# An Antibody Fv at the Strands and Loops of a Sortase

Let's begin with a tryptophan, the only one in our binding site. It sits in a loop of the target, a class GN sortase from Gammaproteobacteria, and the binder facing it is an antibody Fv. None of these antibodies has been made or assayed, so every structure and outcome is a prediction.

Here is the target: MLINETDGVSDLQQGRAGVWLKYLGLALLLVGTSLWMKGSYIYLKAELGQYLINRAWQQSLVSGSQYKPWFWADTWPLARMEIPSQGITQIVLAGDSGQALAFGPGHTSVSAQPGADGVVVISGHRDTHFRFLQYLALDDTIIVQNWEGQHTVYRVSGMQVVNEDVLIAPNNNVRNLMLVTCWPFNSSGANSKHRFIVHAQAIDKSL

And here is the starting design: VH: EVTLKESGPALVKPTQTLTLTCTFSGFSESPEQIDFGWIRQPPGKALEWLANIIFSYLLLYNPSLKNRLTISKDTSKNQVVLTMTNMDPVDTATYYCARLDRGVLDVWGQGTMVTVSS VL: DIQMTQSPSSLSASVGDRVTITCLASEDISNNLAWYQQKPGKAPKLLIYAASTLQSGVPSRFSGSGSGTDYTLTISSLQPEDFATYYCQQYAITPWTFGGGTKVEIK

Structure prediction before any mutation:
């Protein structure tokens, strides 16, 4: 009875436990596969988005017209920004919505257009596209090419950390660039009450 | 040589609005490119920053006073104007304007004493 | 807001003395610190900015040092014209804030 009782009870418990272990293993596989597929989807979406944005930018330069990167997009490439001292090149998108800022720096739509007189305001996330702002120095060069192909060269003239709200008065008698991000750069928290601002002045005359 | 001069009333009644004018001259830069700040000092007390105007378009205010302060620049008159509403006796101070150069207050006006009393 | 704690609040010294004034910030200000001298009835005068950079026209007996939260103004050999009140100021984060001042008096 020892072998049959132990084997019999062990086989029945192993059979029922084996069925439950199979379902548990299958459930863990489904959860793991689902998480992997979600991560892969997010990655591929980001890569496709960058490809379409770069394509729309190049089409804008060739034609002199603005193009959406996809037909339902609420944003489009507006400018190309280069910072030679940092080896950085970025496509600036129209608007500074959360969706636009997920793909690149965003132009504040009420500010001056790239290449126009006034103050051009560009925002970006401190942990992605605008992380480099903390390393900028006075007199560093920022080059902005608008979608019509015109270049404006700016020189960094100042940096400030300010309270969350930034007040900008209209002024068409200057040609300036403001780069804005959240501060501090090294915070792990999402709750930021300050802004880091880089000011730059155009050193080329407007056409 | 660079100069800043504050002007405005020496006596203001409580609840009135104070308007201070800073006249600047002697700068080689375009008036649009010169940055300014306002600072006050109550009698026998420390300095308190009030407001900055940066490149004539960026307006920064002390948060404790932000609903009471307005800063502006009139480049045709070489003037920076500070307006402070709802004056109170605790606002009695010497008010200074100063030039900002890369975040630093390097040239100061002589100051103007403003007394707030009935 | 960044609090600036300045010490001592006053001191007495003789001509030729070495004078040290300290300024403590409540947060790291990354050398965005200025020192001002104010004589009675006069506007403040900038002495030092960026913690250690001497303003043009300021005598070399003035020096600044420090980093992070701790900063020091030193007058290596006190002169008769140096009897004044000294203020530190941070310009790292708005609102900009000043220390309470240090009055340097003749002994």
């Amino acid at each position: 009875m020892l072998i049959n009782e132990t084997d019999g009870v062990s086989d029945l418990q192993q059979g029922r436990a084996g069925v439950w272990l199979k379902y548990l293993g299958l459930a863990l596989l489904l959860v793991g596969t689902s998480l992997w597929m979600k991560g892969s989807y997010i990655y591929l979406k980001a890569e496709l988005g960058q490809y379409l944005i770069n394509r729309a930018w190049q089409q804008s330069l060739v034609s002199g017209s603005q193009y959406k990167p996809w037909f339902w997009a609420d944003t489009w490439p507006l400018a190309r920004m280069e910072i030679p001292s940092q080896g950085i090149t970025q496509i600036v998108l129209a608007g500074d919505s959360g969706q636009a800022l997920a793909f690149g720096p965003g132009h504040t739509s009420v500010s001056a257009q790239p290449g126009a007189d006034g103050v051009v305001v560009i925002s970006g996330h401190r942990d992605t596209h605008f992380r480099f702002l903390q390393y900028l120095a006075l007199d560093d060069t920022i080059i902005v090419q608008n979608w019509e192909g015109q270049h404006t060269v700016y020189r960094v003239s100042g940096m400030q950390v300010v309270n969350e709200d930034v007040l900008i008065a209209p002024n068409n008698n200057v040609r300036n660039l403001m780069l804005v991000t959240c501060w501090p750069f090294n915070s792990s928290g999402a709750n930021s009450k300050h802004r880091f601002i880089v000011h730059a002045q155009a050193i080329d005359k407007s056409l | 040589e660079v100069t800043l001069k504050e002007s405005g009333p020496a006596l203001v009644k409580p609840t009135q609005t104070l308007t201070l004018t800073c006249t600047f001259s002697g700068f080689s830069e375009s008036p649009e490119q010169i940055d300014f700040g306002w600072i006050r000092q109550p009698p026998g007390k420390a300095l308190e920053w009030l407001a900055n105007i940066i490149f004539s378009y960026l307006l920064l205010y002390n948060p404790s006073l932000k609903n009471r302060l307005t800063i502006s620049k009139d480049t045709s008159k070489n003037q920076v104007v500070l307006t402070m509403t709802n004056m109170d006796p605790v606002d009695t101070a010497t008010y200074y304007c100063a030039r900002l150069d890369r975040g630093v207050l390097d040239v100061w006006g002589q100051g103007t004493m403003v007394t707030v009393s009935s | 807001d960044i609090q600036m704690t300045q010490s001592p609040s006053s001191l007495s010294a003789s001509v030729g003395d070495r004078v040290t004034i300290t300024c403590l910030a409540s947060e790291d200000i990354s050398n965005n610190l200025a020192w001002y001298q104010q004589k009675p009835g006069k506007a403040p005068k900038l002495l030092i900015y960026a913690a250690s950079t001497l303003q043009s026209g300021v005598p070399s007996r003035f020096s600044g040092s420090g980093s992070g939260t701790d900063y020091t103004l030193t007058i290596s050999s006190l002169q008769p014209e140096d009897f004044a009140t000294y203020y530190c100021q941070q310009y790292a984060i708005t609102p900009w804030t000043f220390g309470g001042g240090t009055k340097v008096e003749i002994k």

Antibody residues carry the label VH or VL and are numbered sequentially along each chain, without a standard antibody scheme. Unlabelled residues, like our tryptophan, W183, belong to the target.

In the starting model, CDR-L3 meets W183 and the strand from V161 to N163. CDR-H2 pairs its backbone with L167 and A169, while CDR-H1 reaches N171 and N173. We compare each mutant with the current lead, the best design so far.

## The CDR-L3 contact and the CDR-H2 loop

We begin with VL I93F. The isoleucine rests against V161, W183 and H194, and exchanging it for phenylalanine is predicted to weaken binding. The mutant cannot be placed reliably on the target, so we have no new contacts to inspect. Perhaps a rigid ring is too bulky for that space.

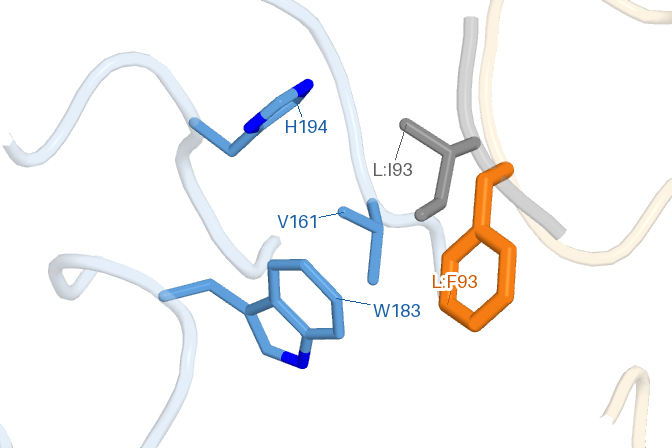
VL I93F is shown with the old side chain in gray, the new one in orange, and target residues V161, W183 and H194 in blue. These views use one predicted model apiece and draw its polar contacts as dashes; the description keeps to bonds found in a majority of the models.

Now take VH S56T, at a CDR-H2 serine that only grazes A169 and N171. The modelled interface deteriorates, again with no dependable binding geometry. Threonine adds a methyl group close to the backbone, which may disturb the shape of the loop.

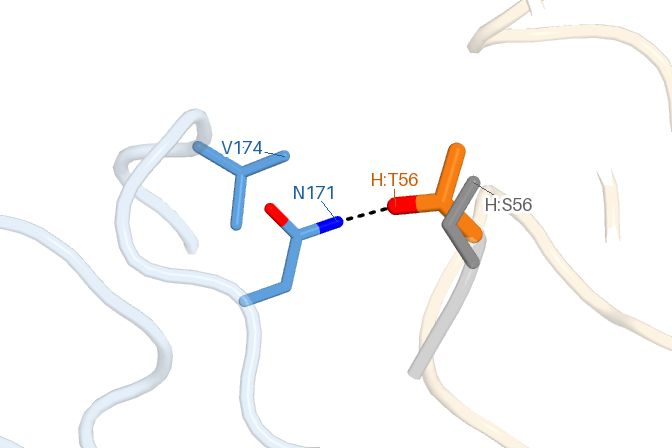
VH S56T appears beside target residues N171 and V174.

VL T94S removes a methyl group. This threonine pairs backbone to backbone with V161, leans on V162 and hydrogen bonds to the backbone of N163. The substitution is predicted to be tolerated. Serine keeps both bonds but loses the V162 contact, suggesting that the methyl is dispensable. The starting design remains the current lead.

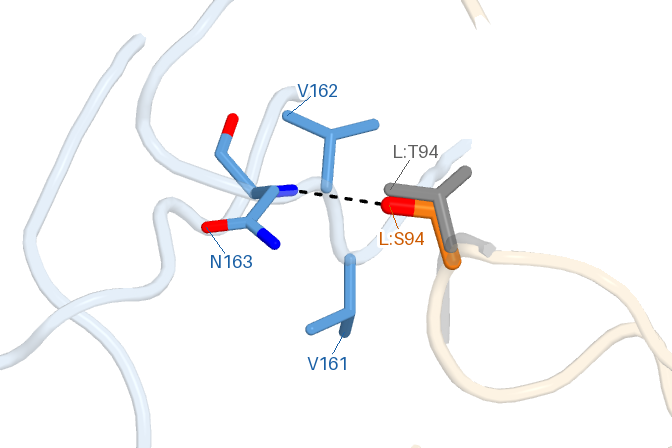
VL T94S is drawn with target residues V161, V162 and N163.

## Around CDR-H3 and CDR-H1

In CDR-H3, VH G103N gives a side chain to a glycine that has no lasting contact with the target. This is predicted to strengthen binding greatly. The asparagine hydrogen bonds to Q160 and the backbone of M159, and VH I54 settles against H199. An amide can both donate and accept hydrogen bonds, which probably suits the polar groups of this strand. The mutant becomes the current lead.

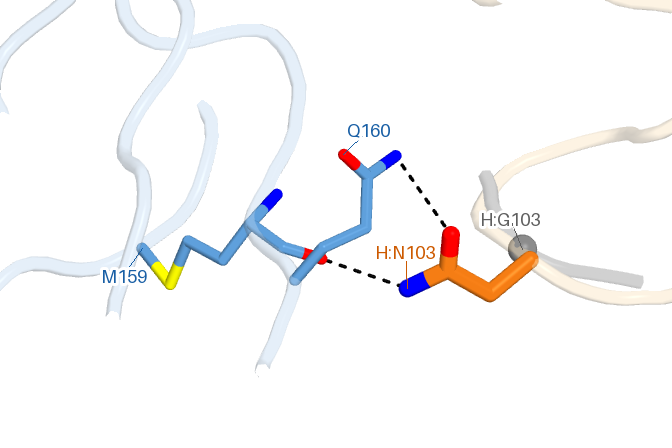
VH G103N is shown with target residues M159 and Q160.

VH S30D puts a negative charge in CDR-H1, replacing a serine with no regular partner on the target. The substitution is predicted to be advantageous, and we carry it forward. Yet aspartate finds no partner either, so the contacts do not explain the gain.

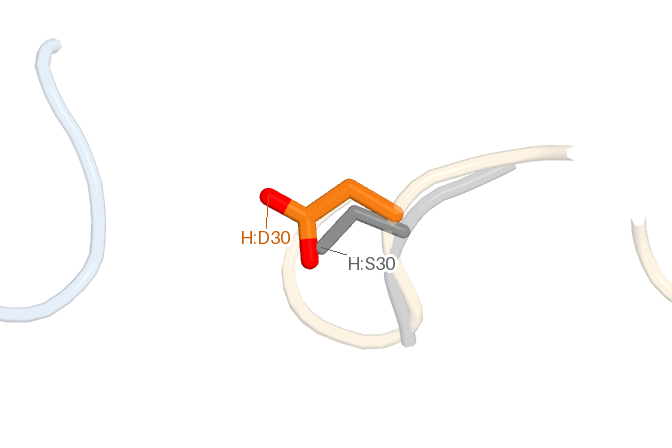
VH S30D is shown with no target residue near enough to draw.

## Along the target's strands

We return to CDR-L3 for VL T94N, replacing the threonine that bonds to the backbones of V161 and N163 and touches V162. Here the change is predicted to be harmful. Asparagine still touches V162, but both hydrogen bonds disappear. Losing them with no new bond in exchange may be what costs this mutant.

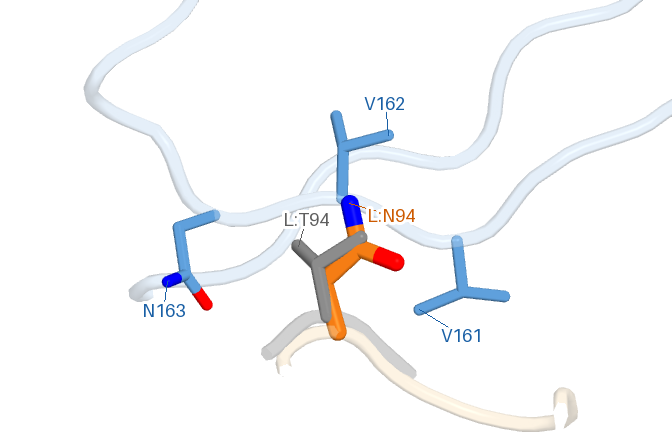
VL T94N appears alongside target residues V161, V162 and N163.

What about VH L58G? The leucine lightly brushes Q160, V166, L167, I168, M178, I197 and H199. Without it, the modelled interface deteriorates sharply. Glycine only skims L167, and VH N103 loses its bond to Q160. Many light contacts may add up to a useful filling of space, and glycine may also loosen the CDR-H2 backbone.

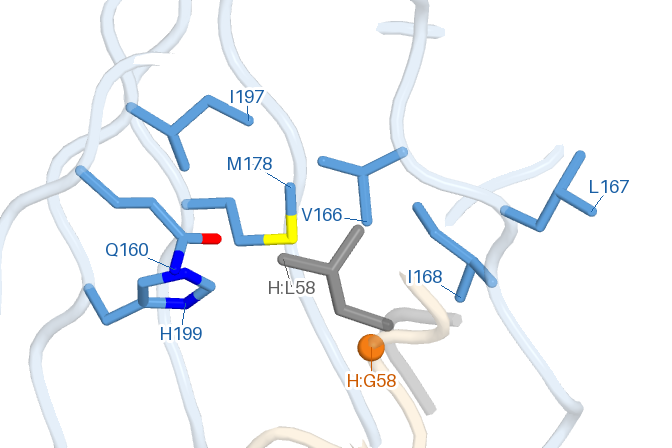
VH L58G is drawn among target residues including V166, L167, M178, I197 and H199.

VL T94Q places a longer amide where threonine meets V161, V162 and N163. It is predicted to be harmless, though no improvement, so threonine stays. Like asparagine, glutamine keeps the V162 contact and gives up the original hydrogen bonds, but its backbone gains one to H194. That compensation could explain why the two amides fare differently.

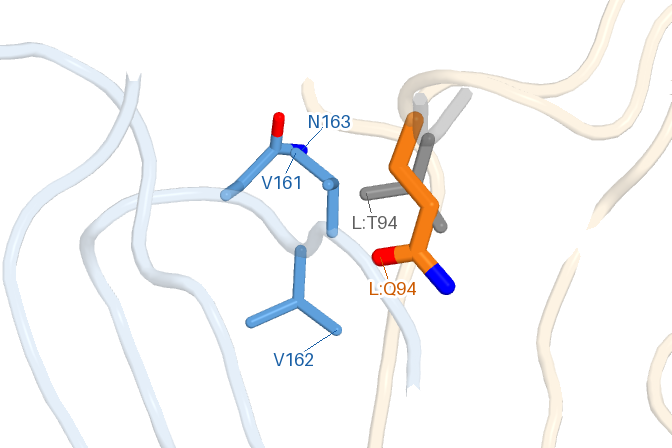
VL T94Q is shown next to target residues V161, V162 and N163.

With VH Q33Y, we replace a CDR-H1 glutamine that hydrogen bonds to N176 and Q201 and lies against the latter. The modelled interface improves, making this the current lead. Tyrosine rests on V174 and Q201 and bonds to the backbone of R175, while VH F55 picks up S157. The likely benefit is a ring that covers nonpolar surface while the residue still offers a hydrogen bond.

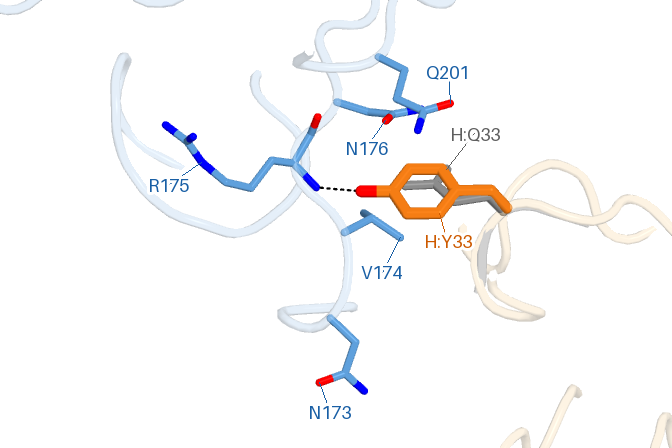
VH Q33Y appears with target residues N173, V174, R175, N176 and Q201.

## CDR-H2 against the L167 loop

VH Y61F strips the hydroxyl from a tyrosine lying on L167. Predicted binding is essentially unchanged, and the current lead stands. Phenylalanine makes the same contact, so the ring seems sufficient for this hydrophobic neighbor.

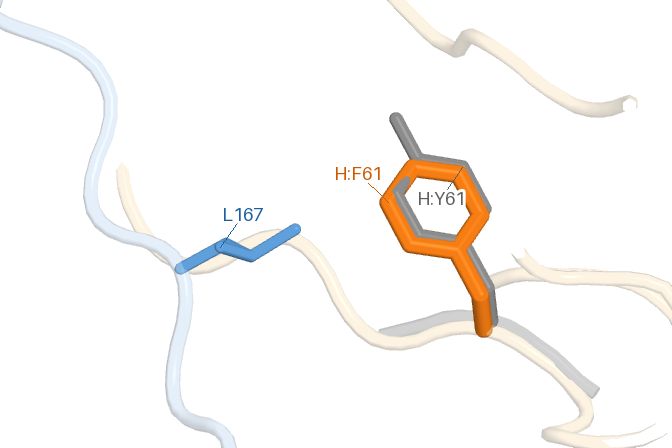
VH Y61F is drawn beside target residue L167.

Consider VH Y57K. The tyrosine nestles among V119, I168, V174, N176, M178 and H199, hydrogen bonds to N176 and H199, and pairs its backbone with A169. Lysine is predicted to be severely damaging, and no trustworthy arrangement of the complex emerges. A flexible, charged chain is presumably a poor substitute for a ring in these largely nonpolar surroundings.

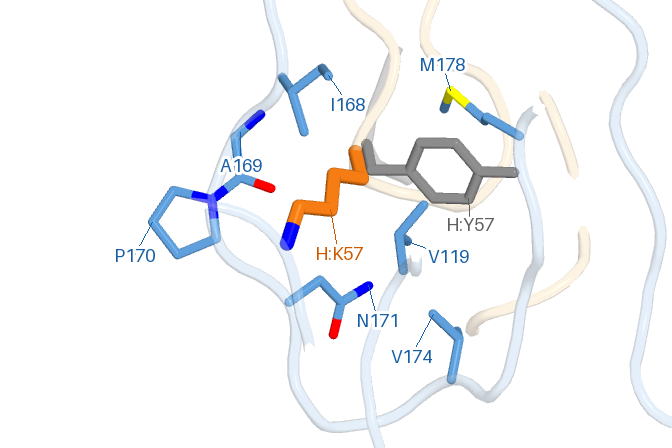
VH Y57K is shown among target residues including V119, I168, A169, V174 and M178.

Next door is VH S56P. In the current lead, this serine's backbone hydrogen bonds to N171. Proline is predicted to weaken binding greatly, leaving the antibody's placement uncertain. It restricts the backbone and has no amide hydrogen to donate. Together with the threonine result, this suggests that the loop needs a small, unconstraining residue here.

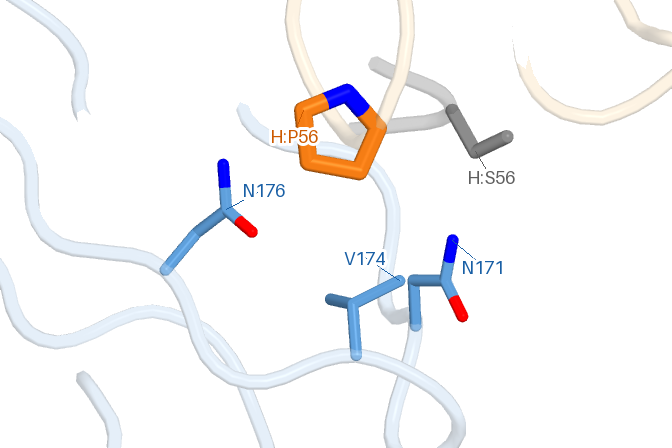
VH S56P appears with target residues N171, V174 and N176.

VH L59I moves the branch point of a leucine that pairs with the L167 backbone and touches both L167 and A169. The substitution is predicted to be harmful. Isoleucine holds on to L167 but loses A169, while VH I54 leaves H199 and VH F55 leaves S157. Branching nearer the backbone may shift the loop, and a new salt bridge from VH K66 to D165 apparently cannot make up for it.

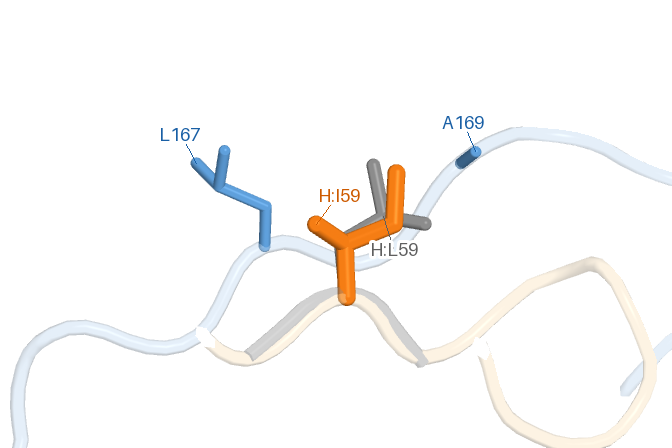
VH L59I is drawn with target residues L167 and A169.

VH Y57R brings us back to the tyrosine that reaches V119, V174 and M178 and bonds to N176 and H199. With arginine, the modelled interface deteriorates badly. The backbone pairing with A169 survives, but the residue now lies against A169 and N171, and VH I54 and VH L58 both lose H199. As with lysine, the likely trouble is a charged group that cannot take over the ring's nonpolar niche.

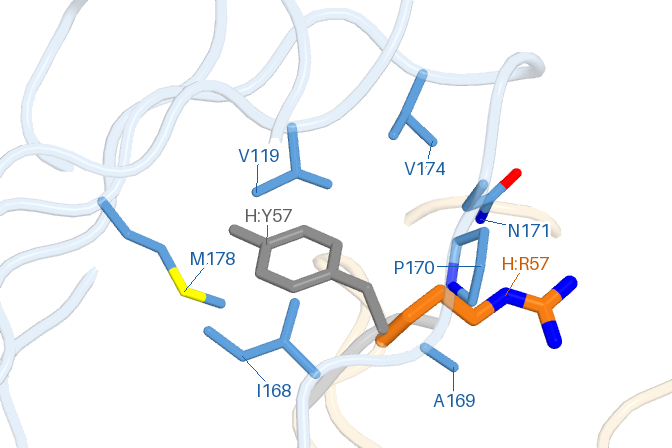
VH Y57R is shown with target residues including V119, A169, N171, V174 and M178.

## The N173 and V162 sides of the site

VH E32L exchanges an acid for a hydrophobic residue. The glutamate hydrogen bonds to N171 and N173 and rests against N173. Leucine is predicted to be tolerated, without displacing the current lead. It gives up those bonds and touches N173 and V174, so nonpolar contact seems to offset the polar loss.

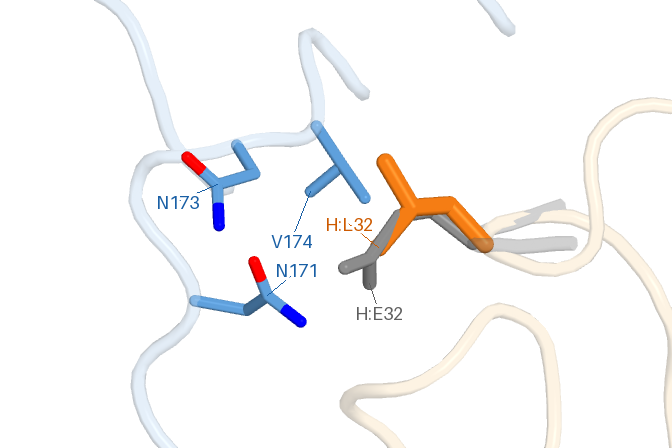
VH E32L appears beside target residues N171, N173 and V174.

Now two substitutions arrive together, VH D35S and VH L60V. The aspartate has no persistent target contact, and the leucine touches V162. The pair is predicted to be helpful, and both enter the current lead. Serine also stays out of steady contact, while valine meets V162 and V166. Elsewhere, VH L58 gains V166, VH P63 gains N163 and the VL T94 backbone bonds to H194, although VH L59 loses A169 and VH Y61 loses L167. The interface may be settling into a better fit, but we cannot credit either substitution alone.

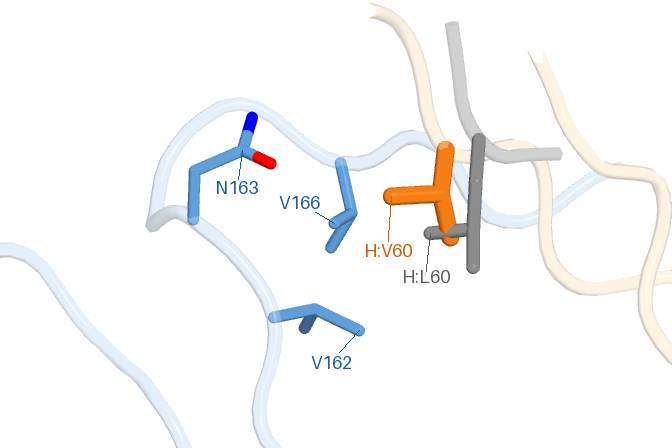
VH L60V is drawn with target residues V162, N163 and V166.

VL A92K puts a long, charged side chain in place of an alanine that just brushes V161. The effect on binding is predicted to be neutral, so alanine stays. Lysine makes only glancing contact with V161 and W183, and its charge probably remains in solvent.

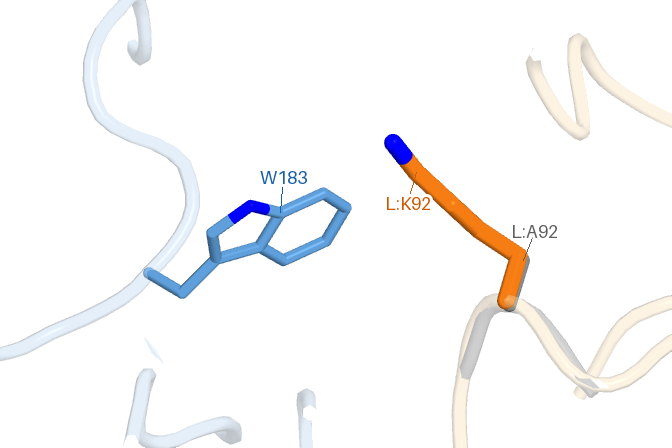
VL A92K is shown near target residue W183.

## The whole interface

The best design overall carries VH S30D, VH Q33Y, VH D35S, VH L60V and VH G103N, with VL unchanged. Its complex is modelled with confidence, and it is predicted to bind far better than the starting design.

Here is its sequence: VH: EVTLKESGPALVKPTQTLTLTCTFSGFSEDPEYISFGWIRQPPGKALEWLANIIFSYLLVYNPSLKNRLTISKDTSKNQVVLTMTNMDPVDTATYYCARLDRNVLDVWGQGTMVTVSS VL: DIQMTQSPSSLSASVGDRVTITCLASEDISNNLAWYQQKPGKAPKLLIYAASTLQSGVPSRFSGSGSGTDYTLTISSLQPEDFATYYCQQYAITPWTFGGGTKVEIK

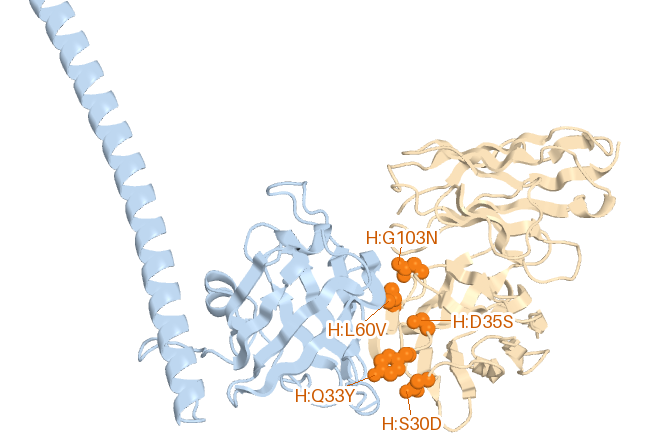
The final complex is shown with the target in pale blue, the binder in pale orange, and side chains that differ from the start as orange spheres.

So what does this target want? The predictions favor a CDR-H2 backbone paired with L167 and A169, carrying a tyrosine at VH 57 that reaches V119, M178 and H199. Around it, they prefer serine at VH 56, leucines at VH 58 and VH 59, and either aromatic ring tried at VH 61. They also favor asparagine at VH 103 for the polar groups of M159 and Q160, and tyrosine at VH 33 over V174. Aspartate at VH 30 helps for reasons we cannot see, and serine at VH 35 with valine at VH 60 is supported only as a pair.

Beside our tryptophan, the models prefer isoleucine at VL 93, followed by threonine, serine or glutamine at VL 94. VH 32 and VL 92 each accept a change of chemistry. What the predictions advise against is positive charge at VH 57, glycine at VH 58, threonine or proline at VH 56, isoleucine at VH 59, phenylalanine at VL 93 and asparagine at VL 94.